The starting design is a 112-residue nanobody, modelled with its CDR loops and one face of its framework against a glutathione peroxidase from Plakobranchidae.

Target sequence: MIKKESAMDWKRTTWACSTKCLFVLLLCSLVSQCNCDNEEDFYSYTVKDIHGNKVSLEAYRGKVSLVANVASECGYTDNHYSGMVLLQQTFAHTGRFNVLAFPCNQFGEQEPGSDEEIYHFAHDKRKINFPLFAKVNVRDRDVDPAWLYLSRTSEEVPKWNFYKYLVNHNGHVINVWGPQVDPEDVREDIHRAILETYNHDQNNRDEF

Starting nanobody: EVQLVESGGGLVQAGGSLRLSCVASGITISNRAMAWYRQPPGNERDWVATISGGRTYYADSVKGRFTVSRDNAKNTLYLQMNSLEPEDTATYYCWDATFQIWGQGTLVTVSS

Predicted complex (target, then binder):
């Protein structure tokens, strides 16, 4: 006998997507968690920087972000750190792009160090030029809320180190790549996303 | 190296106004994402306001009272604080989102 959990999935899906679907059979005022006037996006979250300070991701709103879960002891580490440094440098003149790197130890225990040790690896050895945040979980238990947003809205949960989420200027995920895709290979996607930030600004200015 | 230096803090009575300044060196602040944070005595550091390009964003607790702006010629970020309340008492910090650099802070005390 096949059952019933499908109904729960339907409700969860419609609740995440549209207030119209929520209004069909129930009082719309009862669904306060899904507020269309104040839609959540990646930049609405607060995270910790690598030194433990709470910081709002609002600082990156209006820019394009390449958000990656990183590790210091992975076979992909050297190529990804070098490629991400190059991407940050390539688009620095625009003022409209950042790599946002989040250490994570959930894949092969390849990020075992403390936040301080990770900081020194990234800054002293790899000479990073992009923001680095405190170690987080990106799947399973105790997932960082910003990472839960990335995985739920893209329907792509990280399966290894160096998953890369391209987040546009409005905080929405527009591409996801696994570790087999080099950072340099996503440059054109970043470029197109940056161009969209100029078109948006121009349209707003022209409206008045 | 990159440095951010805040100034303009002090003692002010409730209902008063202050303007904080954050002078940047080692970077050009135009169009950069920069923010003000504050740390009330004995509490965590809280976000106050962000400026990025031509856009500004504010915490709910300060909307309509605080204004973030910048003067590119002086390489200086400002926080104009009006209608100050005792709850606004804190050390105020300037922050750069790309280099994740904090200033040293400036103390604002609002007395009733």
């Amino acid at each position: 006998m096949i059952k019933k959990e499908s109904a729960m999935d339907w409700k969860r899906t419609t609740w995440a997507c549209s207030t119209k679907c929520l209004f069909v059979l129930l009082l719309c005022s009862l669904v306060s968690q899904c507020n269309c006037d104040n839609e959540e996006d990646f930049y609405s979250y607060t995270v910790k920087d690598i030194h433990g300070n709470k910081v709002s991701l609002e600082a990156y709103r209006g820019k394009v972000s390449l958000v990656a879960n990183v590790a210091s002891e992975c076979g992909y580490t050297d190529n990804h750190y070098s490629g991400m440094v190059l991407l940050q440098q390539t688009f620095a003149h625009t003022g409209r792009f950042n790599v946002l790197a989040f250490p994570c130890n959930q894949f092969g225990e390849q990020e075992p160090g403390s936040d301080e040790e990770i900081y020194h690896f990234a800054h002293d050895k790899r000479k990073i030029n992009f923001p680095l945040f405190a170690k987080v979980n990106v799947r399973d238990r105790d997932v960082d809320p910003a990472w839960l947003y990335l995985s739920r809205t893209s329907e792509e949960v990280p399966k290894w180190n160096f998953y890369k989420y391209l987040v546009n200027h409005n905080g929405h995920v527009i591409n996801v790549w696994g570790p087999q895709v080099d950072p340099e290979d996503v440059r054109e996607d970043i470029h197109r996303a940056i161009l969209e930030t100029y078109n948006h600004d121009q349209n707003n200015r022209d409206e008045f | 190296e990159v440095q951010l230096v805040e100034s303009g803090g002090g003692l002010v009575q409730a209902g008063g106004s202050l303007r904080l300044s954050c002078v940047a060196s080692g970077i050009t602040i135009s169009n950069r994402a920069m923010a003000w944070y504050r740390q009330p005595p004995g509490n965590e550091r809280d976000w106050v306001a962000t400026i990025s390009g031509g856009r500004t964003y504010y915490a709910d607790s300060v909307k309509g009272r605080f204004t973030v702006s910048r003067d590119n010629a002086k390489n200086t970020l400002y926080l104009q604080m009006n209608s100050l309340e005792p709850e606004d008492t804190a050390t105020y910090y300037c922050w750069d989102a790309t280099f994740q650099i904090w200033g040293q802070g400036t103390l604002v005390t609002v007395s009733s």

Numbering runs sequentially along each chain and follows no antibody scheme. The structures and every effect on binding come from a prediction model, so they are plausible estimates and have not been measured.

The nanobody's framework residues Y37, W47 and W102 lie along the target stretch from N53 to E58, and its E44 forms a salt bridge with target K54. Binder A33, T50 and W95 gather around target A59. In CDR3, A97, T98 and Q100 make hydrogen bonds to target Y60, N98 and L132, respectively. In CDR2, Y57 rests on target R61, and R55 pairs with target D201.

The first candidate, A97G, is predicted to be damaging. In the starting design, this CDR3 alanine lies against target Y60 and hydrogen-bonds to it through the backbone. The glycine version cannot be placed reliably, perhaps because losing the methyl group removes packing and loosens the loop.

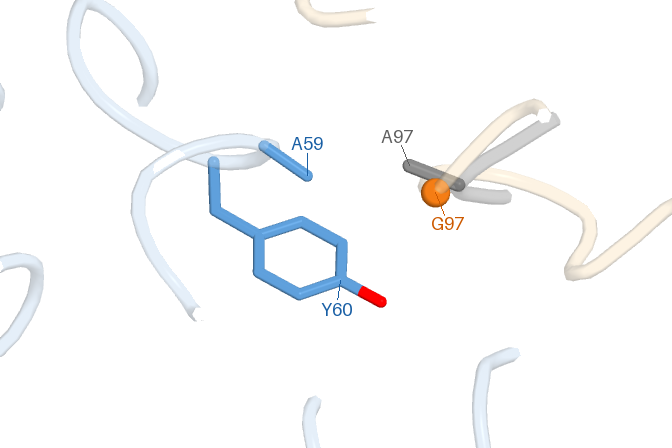
A97G beside target A59 and Y60, with the old side chain in gray, the new in orange and target residues in blue. In every panel, a dashed line is a polar contact in that particular model; only those that persist from model to model count as bonds in the text.

W95I, also in CDR3, is predicted to be severely damaging. The tryptophan spans target V55 and A59, whereas isoleucine yields no trustworthy arrangement of the complex. A smaller, branched side chain probably cannot cover this nonpolar patch as the broad ring does.

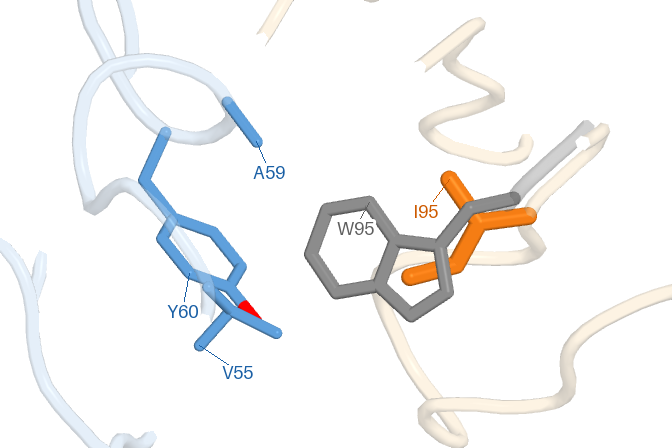
W95I with target V55, A59 and Y60.

In CDR1, N31H is predicted to be tolerated, with no real change. Asparagine only grazes target K63 and G95, and histidine grazes K63, so little seems to be at stake. The starting design remains the current lead.

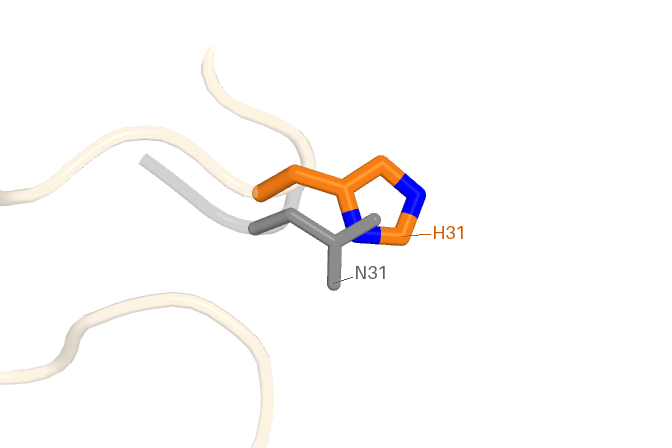
N31H, with no target residue near enough to draw.

Next door, S30R comes out as neutral in the prediction and is not kept. Neither side chain makes lasting contact with the target. Binder Q100 picks up packing against target L132, without evident benefit.

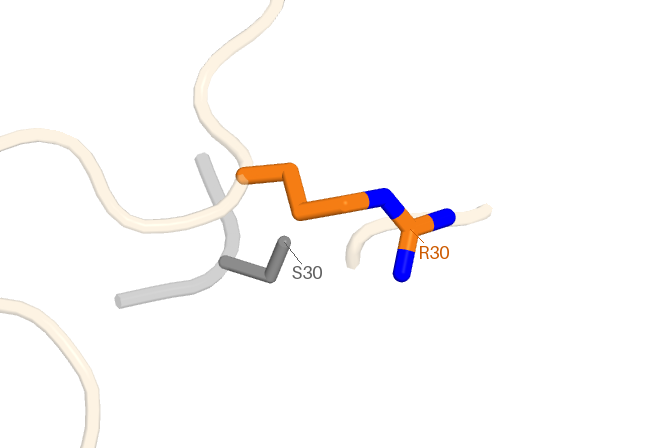
S30R, with no target residue within drawing range.

The CDR1 mutation A33G is predicted to be strongly advantageous. Alanine presses on target A59, while glycine only brushes A59 and K63. The new contacts appear in CDR2, where T50 and Y57 meet target E58 and S52 hydrogen-bonds to the backbone of target A59. Removing a methyl group may let the neighboring loop settle closer. This candidate becomes the current lead.

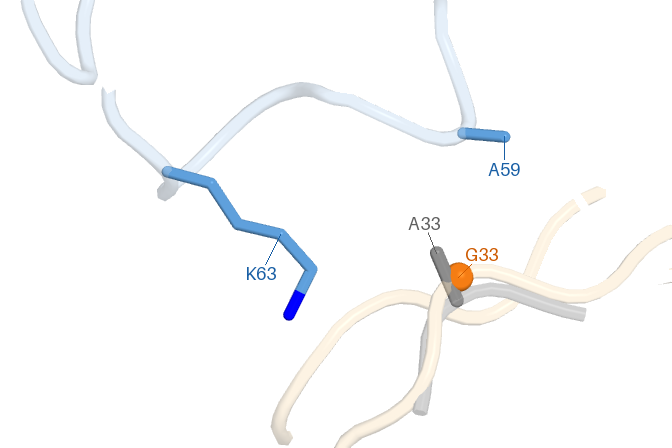
A33G with target A59 and K63.

On that background, A97S is predicted to be damaging. Serine keeps both the backbone hydrogen bond and the packing with target Y60, so the contacts do not explain the loss. One possibility is that its hydroxyl sheds water without finding a partner.

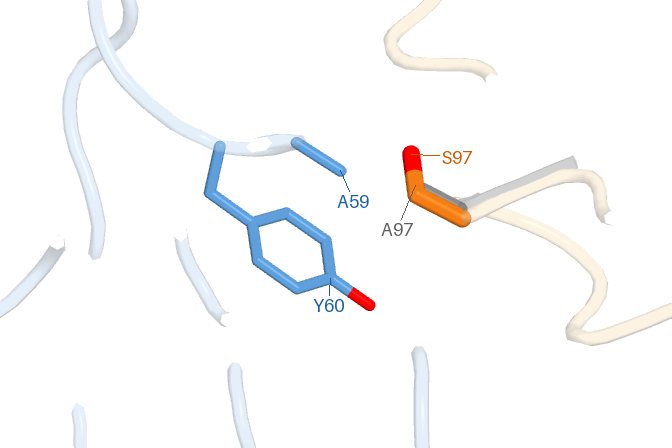
A97S with target A59 and Y60.

A damaging effect is also predicted for Q100L in CDR3. Glutamine touches target P131 and hydrogen-bonds to the backbone of L132. Leucine lies against target P131, L132 and F133, but its side chain cannot make that bond. Elsewhere, binder F99 reaches target N129, and binder Y57 leaves target E58. The added nonpolar contact apparently fails to repay what is lost.

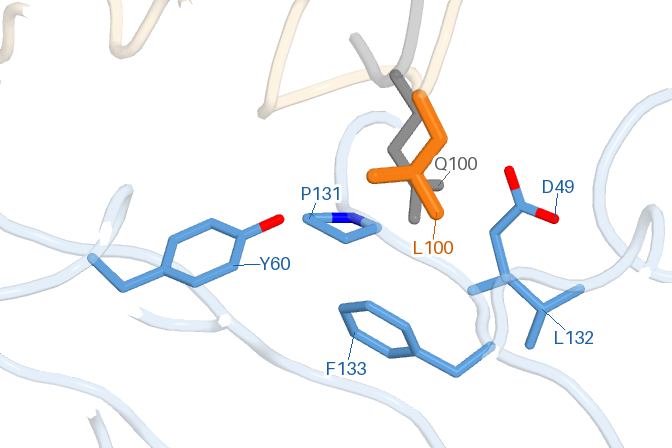
Q100L among target D49, Y60, P131, L132 and F133.

S52D, in CDR2, is predicted to be highly damaging. Serine sits against target A59 and hydrogen-bonds to the backbone at A59 and R61. With aspartate, the model finds no dependable placement. Aspartate is larger, charged and unable to donate a hydrogen bond, any of which could matter so close to the target backbone.

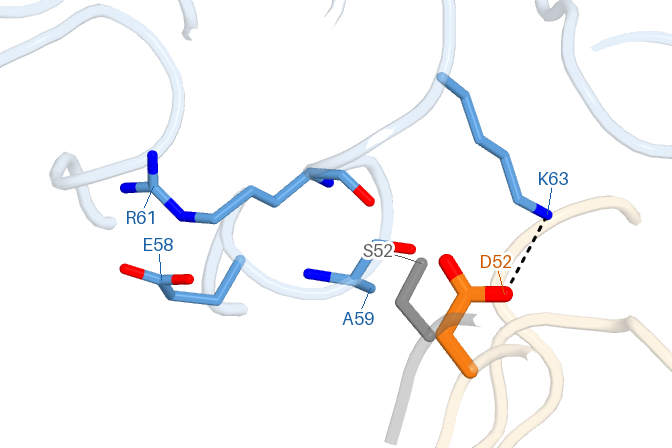
S52D with target E58, A59, R61 and K63.

One position along, G53F is predicted to be advantageous. Glycine has no consistent partner, but phenylalanine reaches target G62, K63 and R96. Lysine and arginine have long hydrocarbon stems that can support a ring. This packing seems to outweigh the loss of hydrogen bonds from binder N31 to target K63 and from binder S52 to target A59. G53F joins A33G in the current lead.

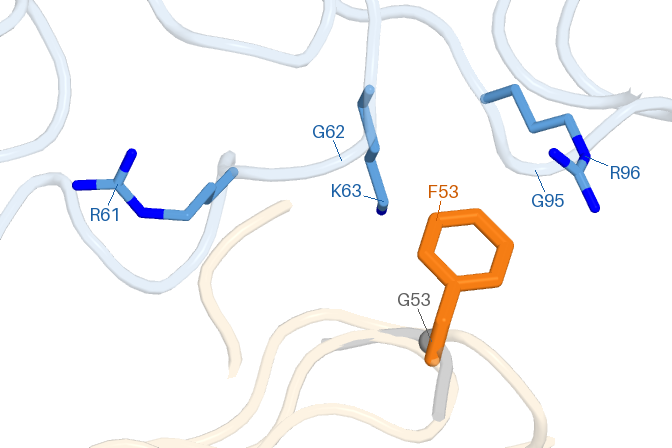
G53F with target R61, G62, K63, G95 and R96.

Back in CDR1, the prediction for G33I is severely damaging. Glycine skims target A59 and K63, and isoleucine leaves the complex without a credible fit. Since alanine also fares worse than glycine, there is probably very little room here.

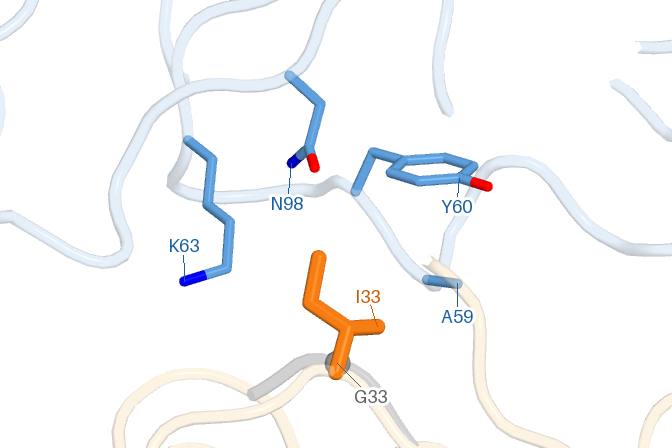
G33I with target A59, Y60, K63 and N98.

F53H is predicted to be damaging. Histidine keeps this CDR2 position against target R96 and adds a hydrogen bond to it, but gives up G62 and K63. Binder S52 also regains its bond and packing with target A59. The wider nonpolar coverage of phenylalanine appears to be worth more than these gains.

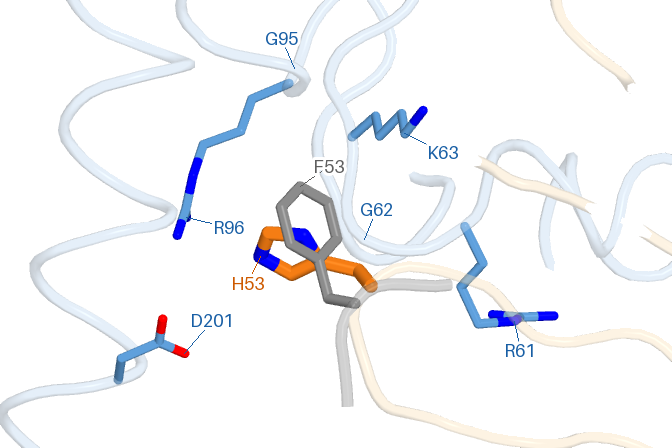
F53H with target R61, G62, K63, G95, R96 and D201.

A97S returns, now alongside binder F53, and is again predicted to be damaging. Its contacts with target Y60 once more match those of alanine and offer no explanation. With the glycine result, this suggests a preference for a small nonpolar side chain.

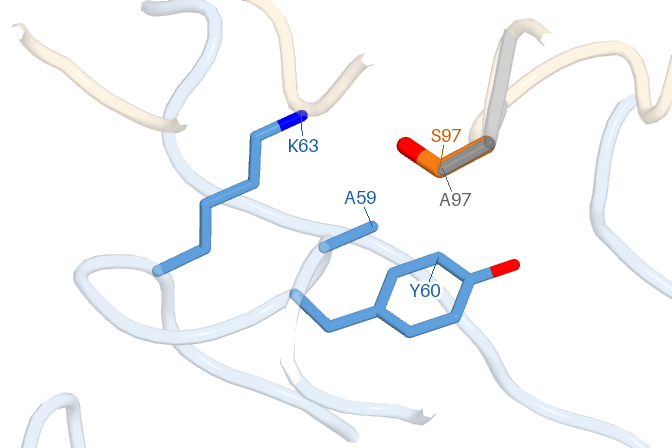
A97S with target A59, Y60 and K63.

The prediction for R32L, in CDR1, is advantageous. Both arginine and leucine make only glancing contact with target K63. However, binder N31 recovers its backbone hydrogen bond to that lysine, and binder W47 gains contact with target E58. Removing a positive charge near the lysine may ease the loop's approach. The current lead now carries R32L, A33G and G53F.

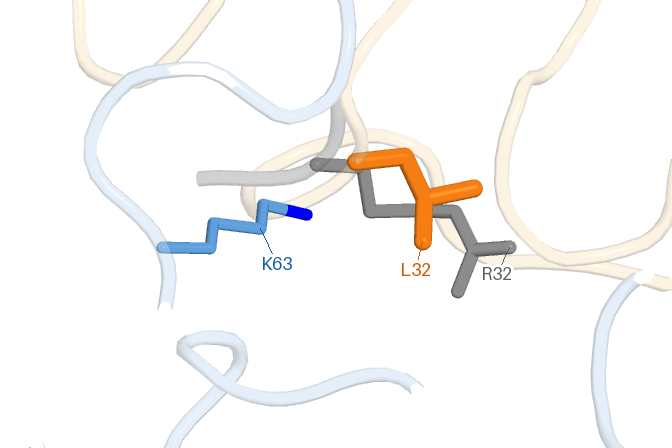
R32L beside target K63.

T98I in CDR3 is predicted to be damaging. Both side chains sit loosely near target N98, F130 and P131, while faint contacts with target K63 and Q88 give way to one with N129. These shifts explain little. Threonine does hydrogen-bond to target N98 in other models of the design, so its hydroxyl may matter.

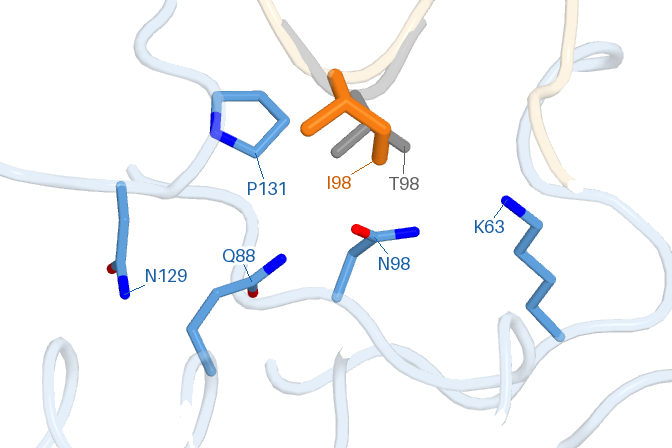
T98I with target K63, Q88, N98, N129 and P131.

Y57T, in CDR2, is predicted to be advantageous. Tyrosine leans on target E58 and R61, whereas threonine hardly reaches E58. Binder A97 gains packing on target A59, while binder W47 loses target E58. The smaller residue might let the nanobody seat differently, though the contacts give no clear reason. Y57T is carried into the current lead.

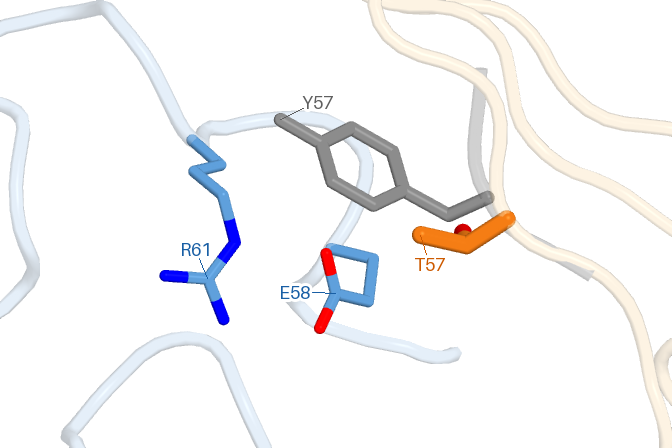
Y57T with target E58 and R61.

For W95F, the predicted effect is damaging. Phenylalanine holds on to target V55 but misses A59, which tryptophan also covers. Farther along CDR3, A97 loses target A59 and T98 loses its hydrogen bond to target N98, although binder T57 gains target E58. As with isoleucine, the smaller side chain seems unable to span the patch.

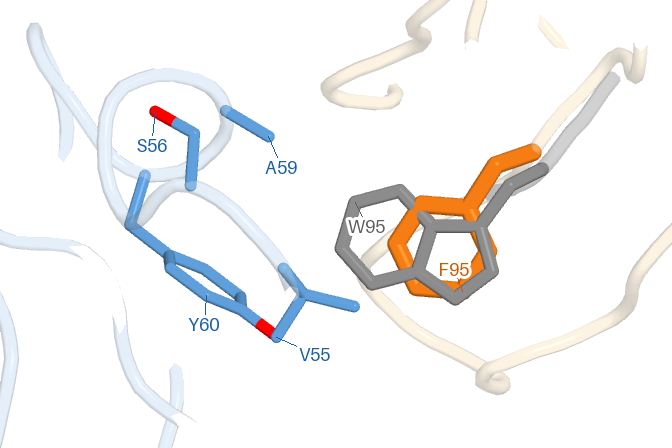
W95F with target V55, S56, A59 and Y60.

R55K in CDR2 is predicted to be tolerated, leaving the design about level. Either residue rests against target R61 and puts a positive charge beside it, so any repulsion probably persists. Binder T57 gains contact with target E58, but the mutation is not kept.

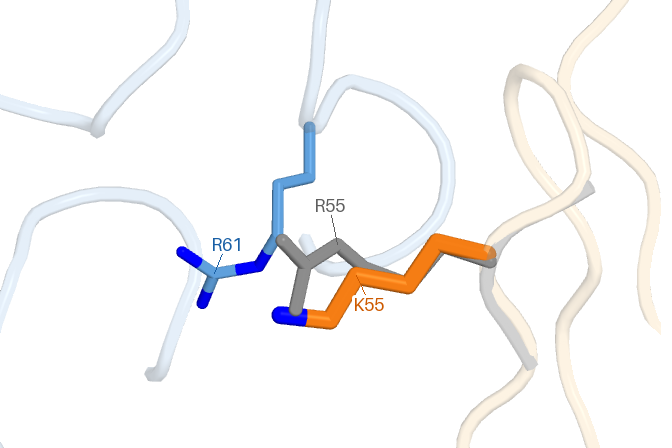
R55K beside target R61.

The best design overall combines R32L, A33G, G53F and Y57T. It is predicted to be far better than the start, and its interface is modelled with confidence.

Final nanobody: EVQLVESGGGLVQAGGSLRLSCVASGITISNLGMAWYRQPPGNERDWVATISFGRTTYADSVKGRFTVSRDNAKNTLYLQMNSLEPEDTATYYCWDATFQIWGQGTLVTVSS

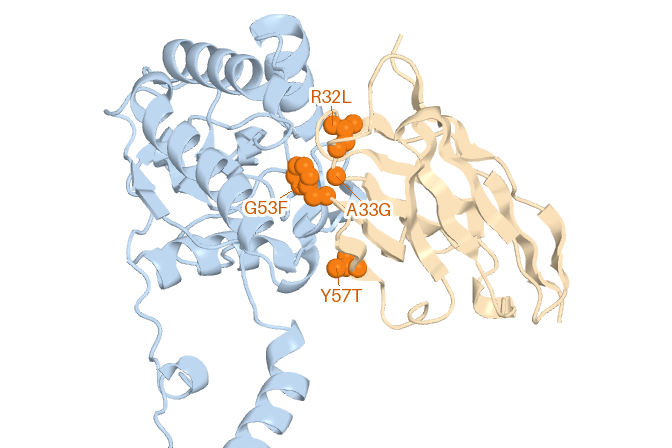
The whole final complex, with the target in pale blue, the binder in pale orange and side chains that differ from the start as orange spheres.

Against this target, the predictions favor a close fit around target V55, A59 and Y60. On the binder, that means tryptophan at 95 for breadth, alanine at 97, glycine at 33 for clearance and serine at 52 to bond with the target backbone. Framework Y37, W47 and W102 flank this core, though no candidate tests them.

Around the core, the predictions favor phenylalanine at binder position 53 to cover target G62, K63 and R96. They also prefer leucine to arginine at binder 32 and threonine to tyrosine at 57, with polar T98 and Q100 retained. The binder changes to avoid are bulk at 33, aspartate at 52, a smaller residue at 95, glycine or serine at 97, and purely nonpolar replacements at 98 and 100.